Designing an antibody Fv against 5-hydroxyisourate hydrolase

The starting design is an antibody Fv whose loops lie across several strands of 5-hydroxyisourate hydrolase and the loops that connect them.

Target sequence: MSRLATVSTHVLDVATGKPAAGVRVTLGTRTLETDEQGRIADLSDGGINPGSYRLLFEVGAYFGTTPHLFDTIALELRLDEGRHYHVPLLLAPYSCSTYRGT

Starting design: VH: QVQLVQSGAEVKKPGASVKVSCKAFGYTFTKASIHWVRQAPGQGLEWVGWIYAKRGTTRYAQKFQGRVTMTRDTSISTAYMELSRLRSDDTAVYYCARAGREKESPALDYWGQGTMVTVSS VL: DIQMTQSPSSVSASVGDRVTIACQASQSVSKWLNWYQQRPGKAPQLLIYKASTLQSGVPSRFSGSGSGTDFTLTINSLQPEDFATYYCQQDYGLSWTFGGGTKLEIK

Folding the sequences together gives this model.
């Protein structure tokens, strides 16, 4: 069997300078919410098989009635076996950035 | 072997509610999601929504938003779908299906046998 | 919602024939397209996921291809047990949708 991959994220609201709490984030069939520090430590829930996955951030609900462009931000990820993937999101109403962190 | 076993057929009047159960066997219930899909007589498949068993987080098709509630009891590995304010066009077979943990895709790899829900006056 | 259109809605074929079934999405779903088989009176069964990956236990006469908006299920050398209804389904969007189905009937 292939060694599992693991995934974490951190959502930072760069317009306010604060972590974005309560953001729904989905990896495959798993949906969790960011904590009060804007984090999900293990979105893979102990690991997932290597392969291609979609990572979805439901940022529209986070912004609510604040004017914003993005409703959902989606990333297609290729996860290799035995690796951890930290995938942060720097979020503002009209701009976002993401990258592979540590 | 993975198996999903659903509750028996239901006959309801318009305006009532129905709650269908789906008991899971043969896998770690909390590591997967359960989807609900319905099929009206002679018609195709229609996605109702899903629940992630570990966290209880849900997503519903827009058509059912406000009328459907999906829950689970992890102690007995059972998912539930409750549909309220029933109408005659809710008459269908309701399936539960698993999106398994060992695939990178959320495709529905195991299905329950279906529960016929008939709504008539 | 992303609409999935299957064609044809029905097809008649003989054992041993090759059949193709098409599925078109109203917008790109990348590779996030699944195929299910439903025999009369039975629950659906997964055949193919991620457009072309065969589910475990599915005979190799089944294959899937495509990406974006246009997808095809191919059944080579039809067997008696293959006479069923076939559904495509996208899991790309937040709301999932199925095609209308293609009924494969014995000629």
């Amino acid at each position: 069997m292939s060694r599992l991959a693991t995934v974490s994220t951190h959502v930072l609201d760069v317009a306010t300078g604060k972590p974005a709490a309560g953001v729904r984030v989905t990896l495959g069939t798993r949906t969790l919410e960011t904590d009060e520090q804007g984090r999900i430590a293990d979105l893979s829930d102990g690991g997932i098989n290597p392969g291609s996955y979609r990572l979805l951030f439901e940022v529209g609900a986070y912004f609510g009635t604040t004017p914003h462009l993005f409703d959902t931000i989606a990333l297609e990820l290729r996860l290799d076996e035995g690796r951890h993937y930290h995938v942060p999101l720097l979020l503002a109403p009209y701009s976002c950035s993401t990258y592979r962190g540590t | 072997q993975v198996q999903l076993v659903q509750s028996g057929a239901e006959v309801k009047k318009p305006g009532a509610s129905v709650k269908v159960s789906c008991k899971a066997f043969g896998y770690t219930f909390t590591k997967a999601s359960i989807h609900w899909v319905r099929q009206a007589p002679g018609q195709g498949l229609e996605w109702v929504g899903w629940i992630y068993a570990k966290r209880g987080t849900t997503r519903y098709a827009q058509k059912f938003q406000g009328r459907v509630t999906m829950t689970r009891d992890t102690s007995i590995s059972t998912a539930y779908m409750e549909l309220s304010r029933l109408r005659s066009d809710d008459t269908a077979v309701y399936y539960c299906a698993r999106a398994g943990r060992e695939k990178e895709s959320p495709a529905l790899d195991y299905w329950g046998q279906g529960t016929m829900v008939t709504v008539s006056s | 919602d992303i609409q999935m259109t299957q064609s044809p809605s029905s097809v008649s074929a003989s054992v041993g024939d090759r059949v193709t079934i098409a599925c078109q999405a109203s917008q790109s779903v990348s590779k996030w397209l699944n195929w299910y088989q439903q025999r009369p009176g039975k629950a659906p069964q997964l055949l193919i996921y991620k457009a072309s990956t065969l589910q475990s236990g599915v005979p190799s006469r089944f294959s899937g291809s495509g990406s974006g908006t246009d997808f095809t299920l191919t059944i080579n050398s039809l067997q008696p047990e293959d006479f069923a209804t076939y559904y495509c389904q996208q899991d790309y969007g937040l709301s999932w949708t199925f095609g209308g189905g293609t009924k494969l009937e014995i000629k």

All structures and binding effects here come from computation, not experiment. Antibody residues are marked HC for the heavy chain or LC for the light chain and are numbered sequentially along each; unmarked residues belong to the target.

In CDR-H2, HC Y52 and HC K54 converge on target D45, while HC W50 and HC R55 rest against T31 and L32, respectively. From CDR-H3, HC E104 reaches G51, S52 and Y53. Alongside it, LC W32 covers S52, Y53, R54 and E76, and LC Y92 also leans on R54. Each trial mutates the best design so far, the parent, and is judged against it.

1. What happens when HC P106T and LC W96F are made together? The proline, in CDR-H3, only grazes target G28 and T29, and the tryptophan, in CDR-L3, has no lasting target contact. The pair is predicted to stabilize the complex and is carried forward. The threonine now packs against G28 and T29, while the phenylalanine still finds no steady partner. A closer fit to that loop may be the reason, though neither mutation is tested alone.

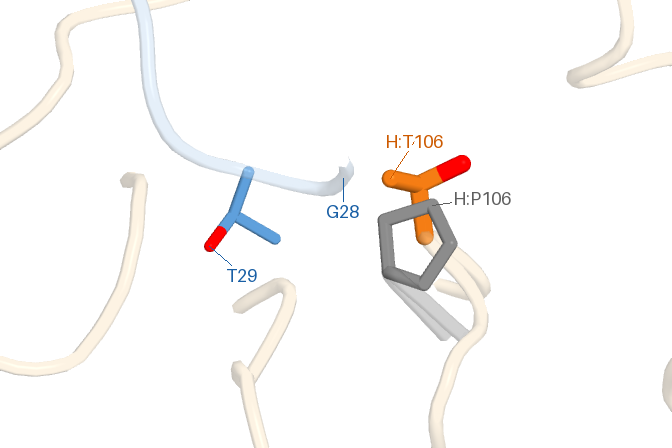
HC P106T beside target G28 and T29, with the old side chain in gray, the new one in orange and target residues in blue. These views use one predicted model apiece and draw its polar contacts as dashes; the text counts only contacts that most of the models share.

2. How does the design respond to HC R55A with LC S30K? In the parent, the arginine lies against L32 and forms a salt bridge with D45, while the CDR-L1 serine hydrogen-bonds to E76. These mutations are expected to hurt badly, and the parent stays. No reliable binding pose emerges. Alanine cannot replace the arginine's reach or charge, but the lysine may share the blame.

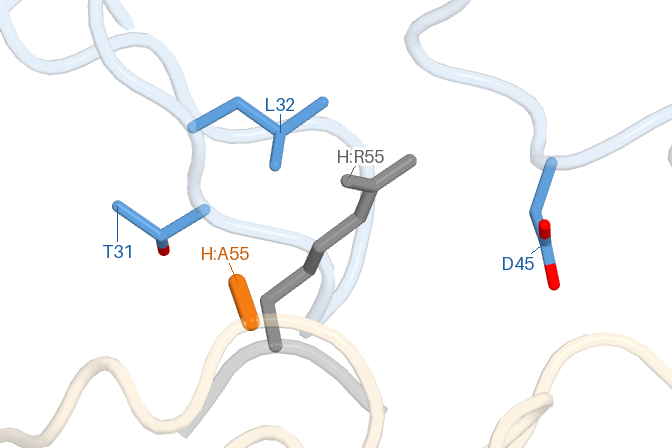
HC R55A with target T31, L32 and D45.

3. What if HC R55H alone puts a ring where the arginine meets L32 and D45? The mutation is predicted to destabilize the complex and is dropped. Histidine keeps the L32 contact but loses the salt bridge, and HC R101 no longer packs against R30. Being shorter and mostly neutral, histidine is probably a poorer partner for the aspartate.

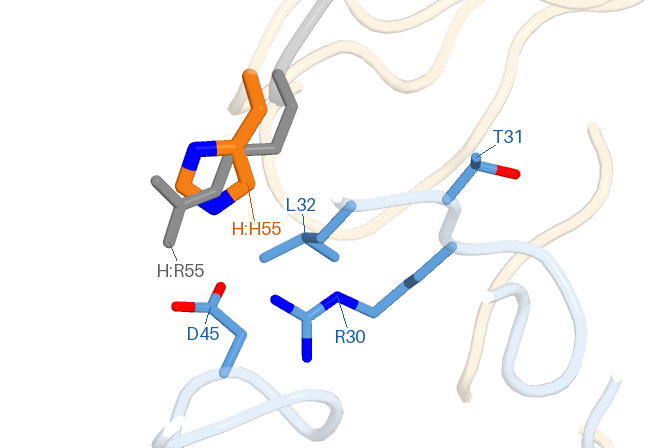
HC R55H among target R30, T31, L32 and D45.

4. And if HC R55H, at that same contact with L32 and D45, comes with HC K54I? The lysine touches D45, pairs with its charge and hydrogen-bonds to its backbone. Strong destabilization is predicted, so neither mutation is kept. The antibody can no longer be placed with confidence, plausibly because two positive partners of D45 disappear at once.

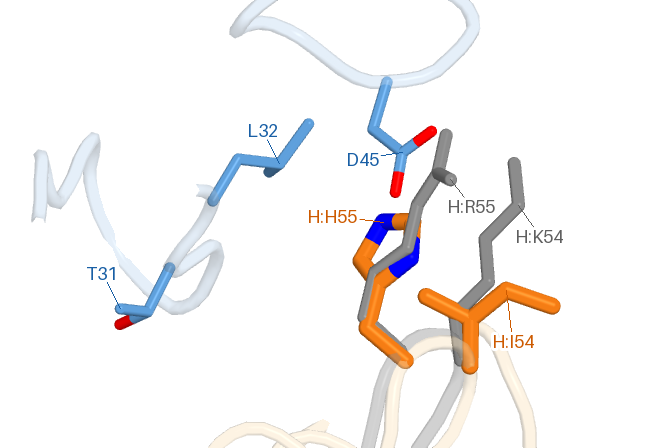
HC R55H and HC K54I overlaid on the parent's pose, near target T31, L32 and D45.

5. What should we expect from HC Y52L with LC L94K? The tyrosine rests on R30 and hydrogen-bonds to D45; the leucine, in CDR-L3, sits against L56 and E58. The combination is expected to hurt greatly and is set aside. Its pose is uncertain. Losing the tyrosine's hydroxyl could matter, as could putting a charge beside hydrophobic L56.

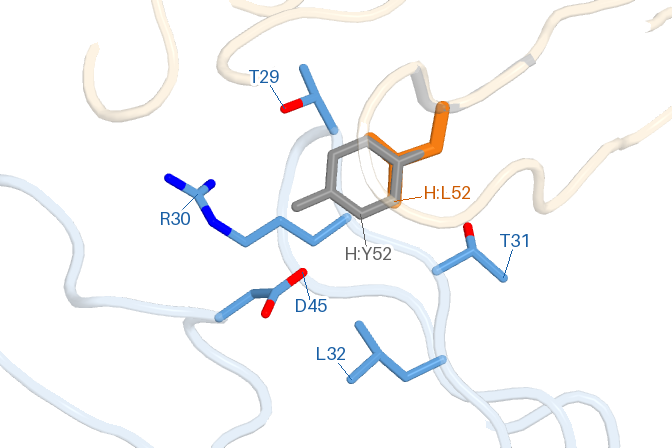
HC Y52L laid onto the parent's pose, with target T29, R30, T31, L32 and D45.

6. How does LC L94M fare, exchanging the branched leucine on L56 and E58 for a flexible chain? Predicted stability is about the same, and the parent remains. Methionine keeps the contact with E58 but not L56, and HC R59 gains a hydrogen bond to T26. The site seems to tolerate another nonpolar side chain of similar size.

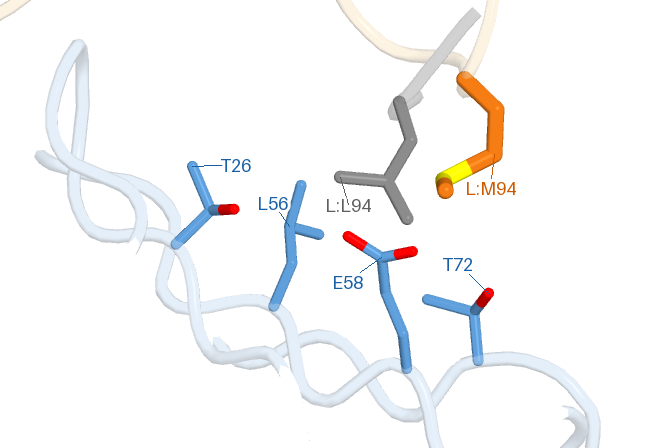
LC L94M near target T26, L56, E58 and T72.

7. What comes of enlarging two small residues, through HC S33N and LC G93Y? The CDR-H1 serine hydrogen-bonds to the backbone of T29, whereas the CDR-L3 glycine has no regular target contact. Together they are predicted to destabilize the complex severely and are discarded. No dependable pose is found. Asparagine might crowd T29, or tyrosine might strain a loop that relies on glycine's flexibility.

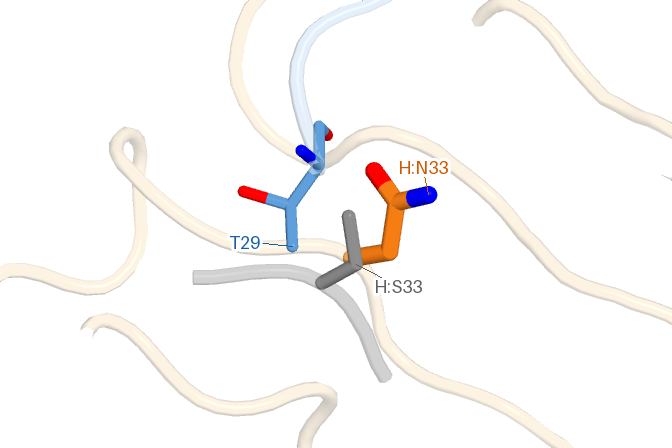
HC S33N next to target T29.

8. What about introducing charges with HC Y52D and LC G93R? The tyrosine engages R30 and D45, and the glycine has no steady hold on the target. This pair is expected to hurt a great deal, leaving the parent in place. The new contacts cannot be read reliably. Aspartate could in principle pair with R30, but it lacks the ring and may repel D45; the arginine's share is unknown.

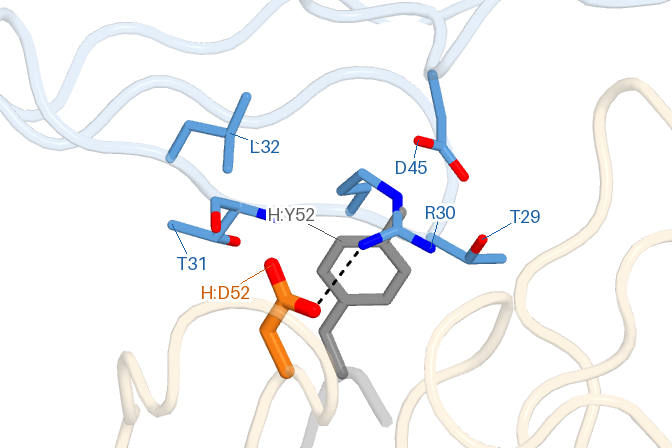
HC Y52D with the target stretch from T29 to L32 and D45.

9. Does a positive charge behave differently, when HC Y52R comes with LC K31L? The tyrosine spans R30 and D45, while the CDR-L1 lysine merely brushes S52. The prediction is a much less stable complex, and both mutations are rejected. With no settled pose, we can only suspect that a site flanked by opposite charges is awkward for either sign, although both charged variants carry a second mutation.

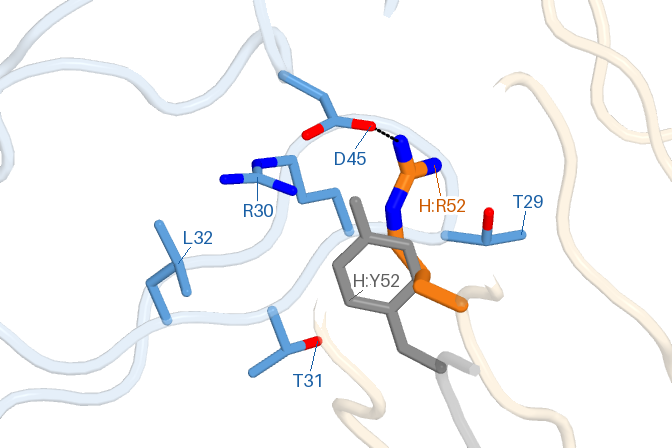
HC Y52R facing target T29, R30, T31, L32 and D45.

10. Where do HC E104H and LC G93E take the design? The glutamate lies against G51 and Y53, and the glycine makes no persistent contact. They are expected to hurt considerably and are not retained. The binding arrangement is unresolved. Replacing the CDR-H3 acid with a ring may spoil its fit, but losing the glycine is also a possible cause.

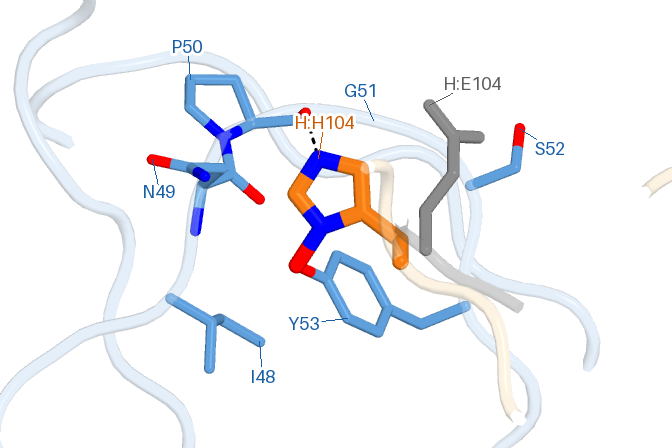
HC E104H beside the target segment from I48 to Y53.

11. How does the patch at L56 and E58 receive LC L94H in place of its leucine? This mutation is predicted to destabilize the complex, so the leucine stays. There is no trustworthy pose to inspect. Since methionine is tolerated, a rigid, polar ring probably suits this patch less well than a pliable, nonpolar chain.

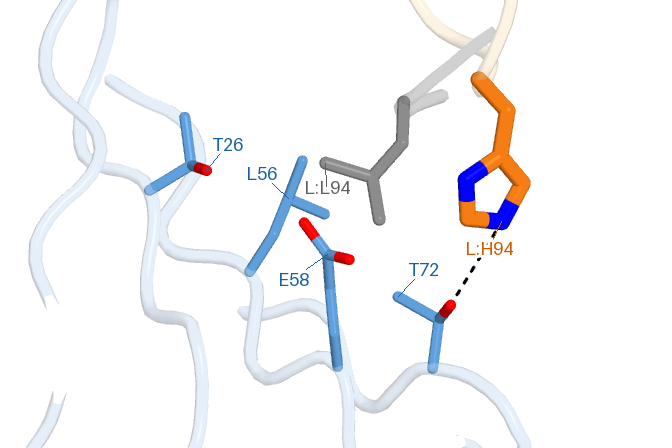
LC L94H with target T26, L56, E58 and T72.

12. What does HC Y52L do by itself, replacing the tyrosine that touches R30 and D45? It is expected to hurt severely and is dropped. Again no clear pose emerges, so the earlier loss does not require LC L94K. Hydrophobic bulk apparently cannot stand in for a flat ring against R30 and a hydroxyl directed at D45.

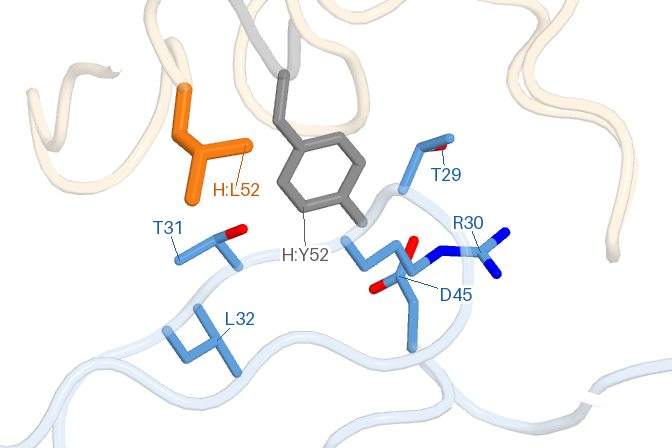
HC Y52L among target T29, R30, T31, L32 and D45.

13. What follows from reversing a charge with HC E104K while trimming a ring with LC Y92A? The glutamate contacts G51 and Y53, and the tyrosine packs against R54. The complex is predicted to be strongly destabilized, and the parent stands. The variant's placement is doubtful. Either the long, positive lysine or the loss of aromatic cover over R54 could be responsible.

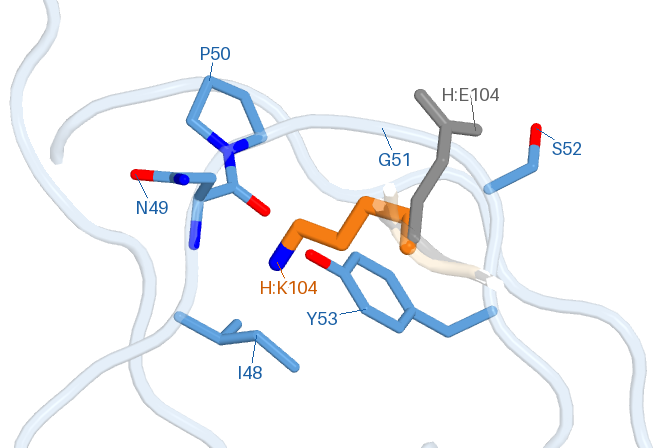
HC E104K superimposed on the parent's pose, along target I48 to Y53.

14. What if HC E104D keeps the charge beside G51 and Y53 but shortens the side chain by one carbon? The mutation is expected to help, and this variant becomes the parent. Aspartate packs against G51, S52 and Y53 and hydrogen-bonds to the S52 backbone. Elsewhere, HC T106 gains a hydrogen bond to R54, and LC L94 reaches T26. The shorter acid probably lets CDR-H3 settle more snugly against the strand.

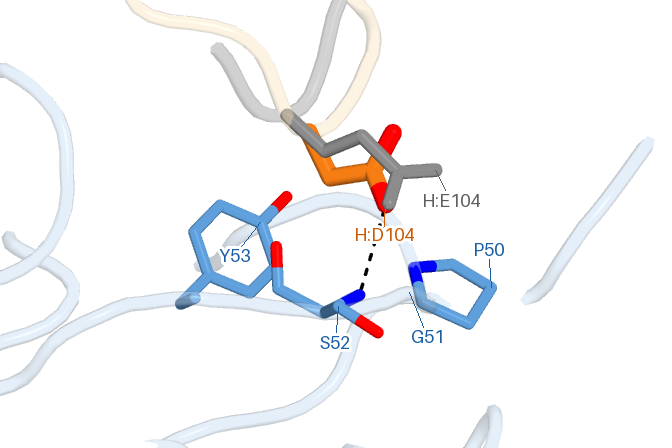
HC E104D near target P50, G51, S52 and Y53.

15. What is the effect of HC W50R, which swaps the CDR-H2 tryptophan resting on T31 for a flexible, positive side chain? It is predicted to stabilize the complex and joins the parent. Yet the arginine only skims T26. The hydrogen bonds to R54 from HC T106 and the LC D91 backbone vanish, as does the contact between LC L94 and T26. The contacts do not explain this gain.

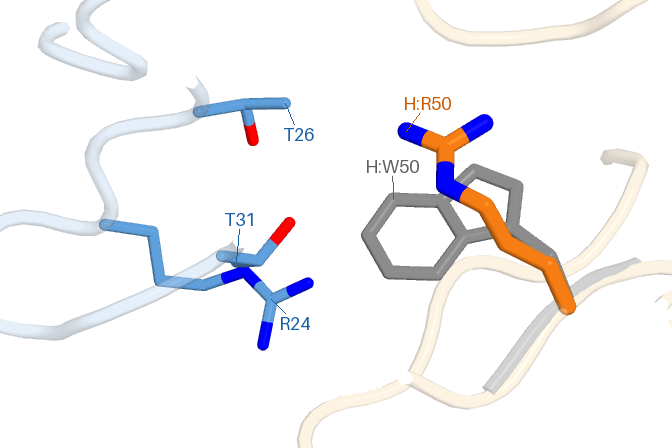
HC W50R with target R24, T26 and T31.

16. How does HC R55E play out, reversing the charge that lies on L32 and pairs with D45? It is expected to hurt substantially, so the arginine remains. Glutamate still touches L32 and now packs and forms a salt bridge with R30. HC R101 pairs with D45, and LC W32 shifts its packing from Y53 to E76. However, HC K54 comes near the like-charged R30, and HC S33 loses its bond to T29. The new salt bridges seem not to repay the disruption of the original network.

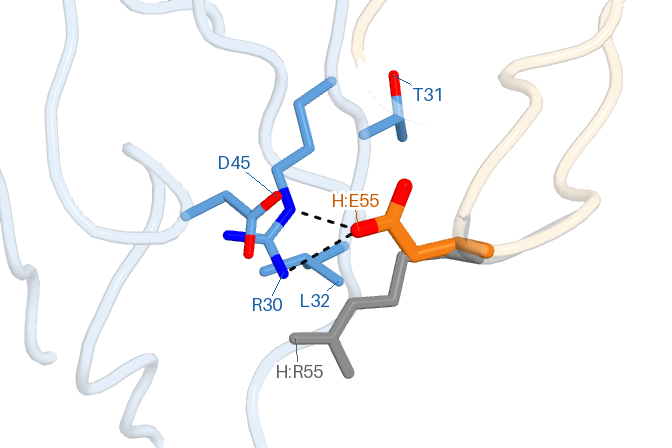
HC R55E beside target R30, T31, L32 and D45.

17. What happens with HC Y52T, which retains a hydroxyl where the tyrosine now packs against R30 and T31 and hydrogen-bonds to D45? A large loss of stability is predicted, and the tyrosine is kept. No convincing pose results. Threonine's hydroxyl probably sits too near the backbone to reach D45, and, like every replacement tried here, it lacks the aromatic ring.

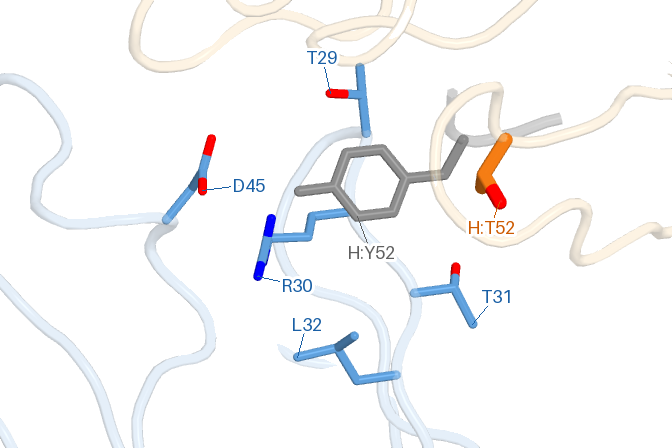
HC Y52T with target T29 through L32 and D45.

18. How does an aromatic ring fare when HC D104Y replaces the aspartate lying against G51 and Y53? The mutation is predicted to destabilize the complex greatly and is not adopted. Its contacts cannot be assigned with confidence. Added bulk, lost charge or both may be at fault, consistent with the histidine and lysine variants and with aspartate's advantage over glutamate.

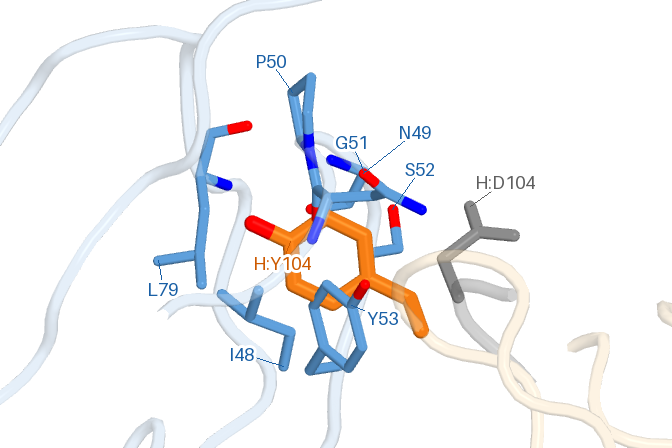
HC D104Y overlaid on the parent's pose, with target I48 to Y53 and L79.

The best design is the one from trial 15, carrying HC W50R, HC E104D, HC P106T and LC W96F. It is predicted to form a far more stable complex than the starting design, although confidence in its modelled interface is only moderate.

Final design: VH: QVQLVQSGAEVKKPGASVKVSCKAFGYTFTKASIHWVRQAPGQGLEWVGRIYAKRGTTRYAQKFQGRVTMTRDTSISTAYMELSRLRSDDTAVYYCARAGREKDSTALDYWGQGTMVTVSS VL: DIQMTQSPSSVSASVGDRVTIACQASQSVSKWLNWYQQRPGKAPQLLIYKASTLQSGVPSRFSGSGSGTDFTLTINSLQPEDFATYYCQQDYGLSFTFGGGTKLEIK

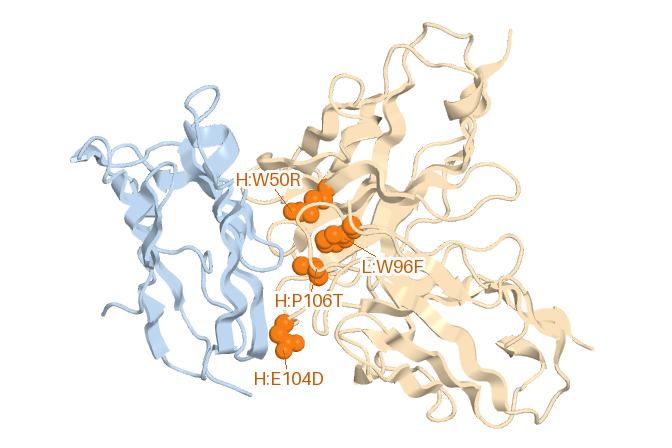
The whole final complex, with the target in pale blue, the antibody in pale orange and side chains that differ from the start as orange spheres.

What, then, does this target want from a binder? Around R30, L32 and D45, the predictions favor tyrosine at HC 52, offering both a ring and a hydroxyl, and a long, positive arginine at HC 55, with HC K54 also pairing with D45. Against G51 and Y53 they favor a short acid at HC 104, and against L56 and E58 a nonpolar leucine or methionine at LC 94. Arginine is preferred to tryptophan at HC 50 for unclear reasons, while HC T106 and LC F96 are supported only as a pair. LC W32 and LC Y92 supply aromatic packing around R54, and HC S33 holds the T29 backbone, though none of these is tested alone.

The predictions argue against removing the ring at HC 52, weakening or reversing the charge at HC 55, putting a bulky residue at HC 104, or placing histidine at LC 94. Replacing LC G93 also calls for caution, although every such trial includes another mutation that could account for the predicted loss.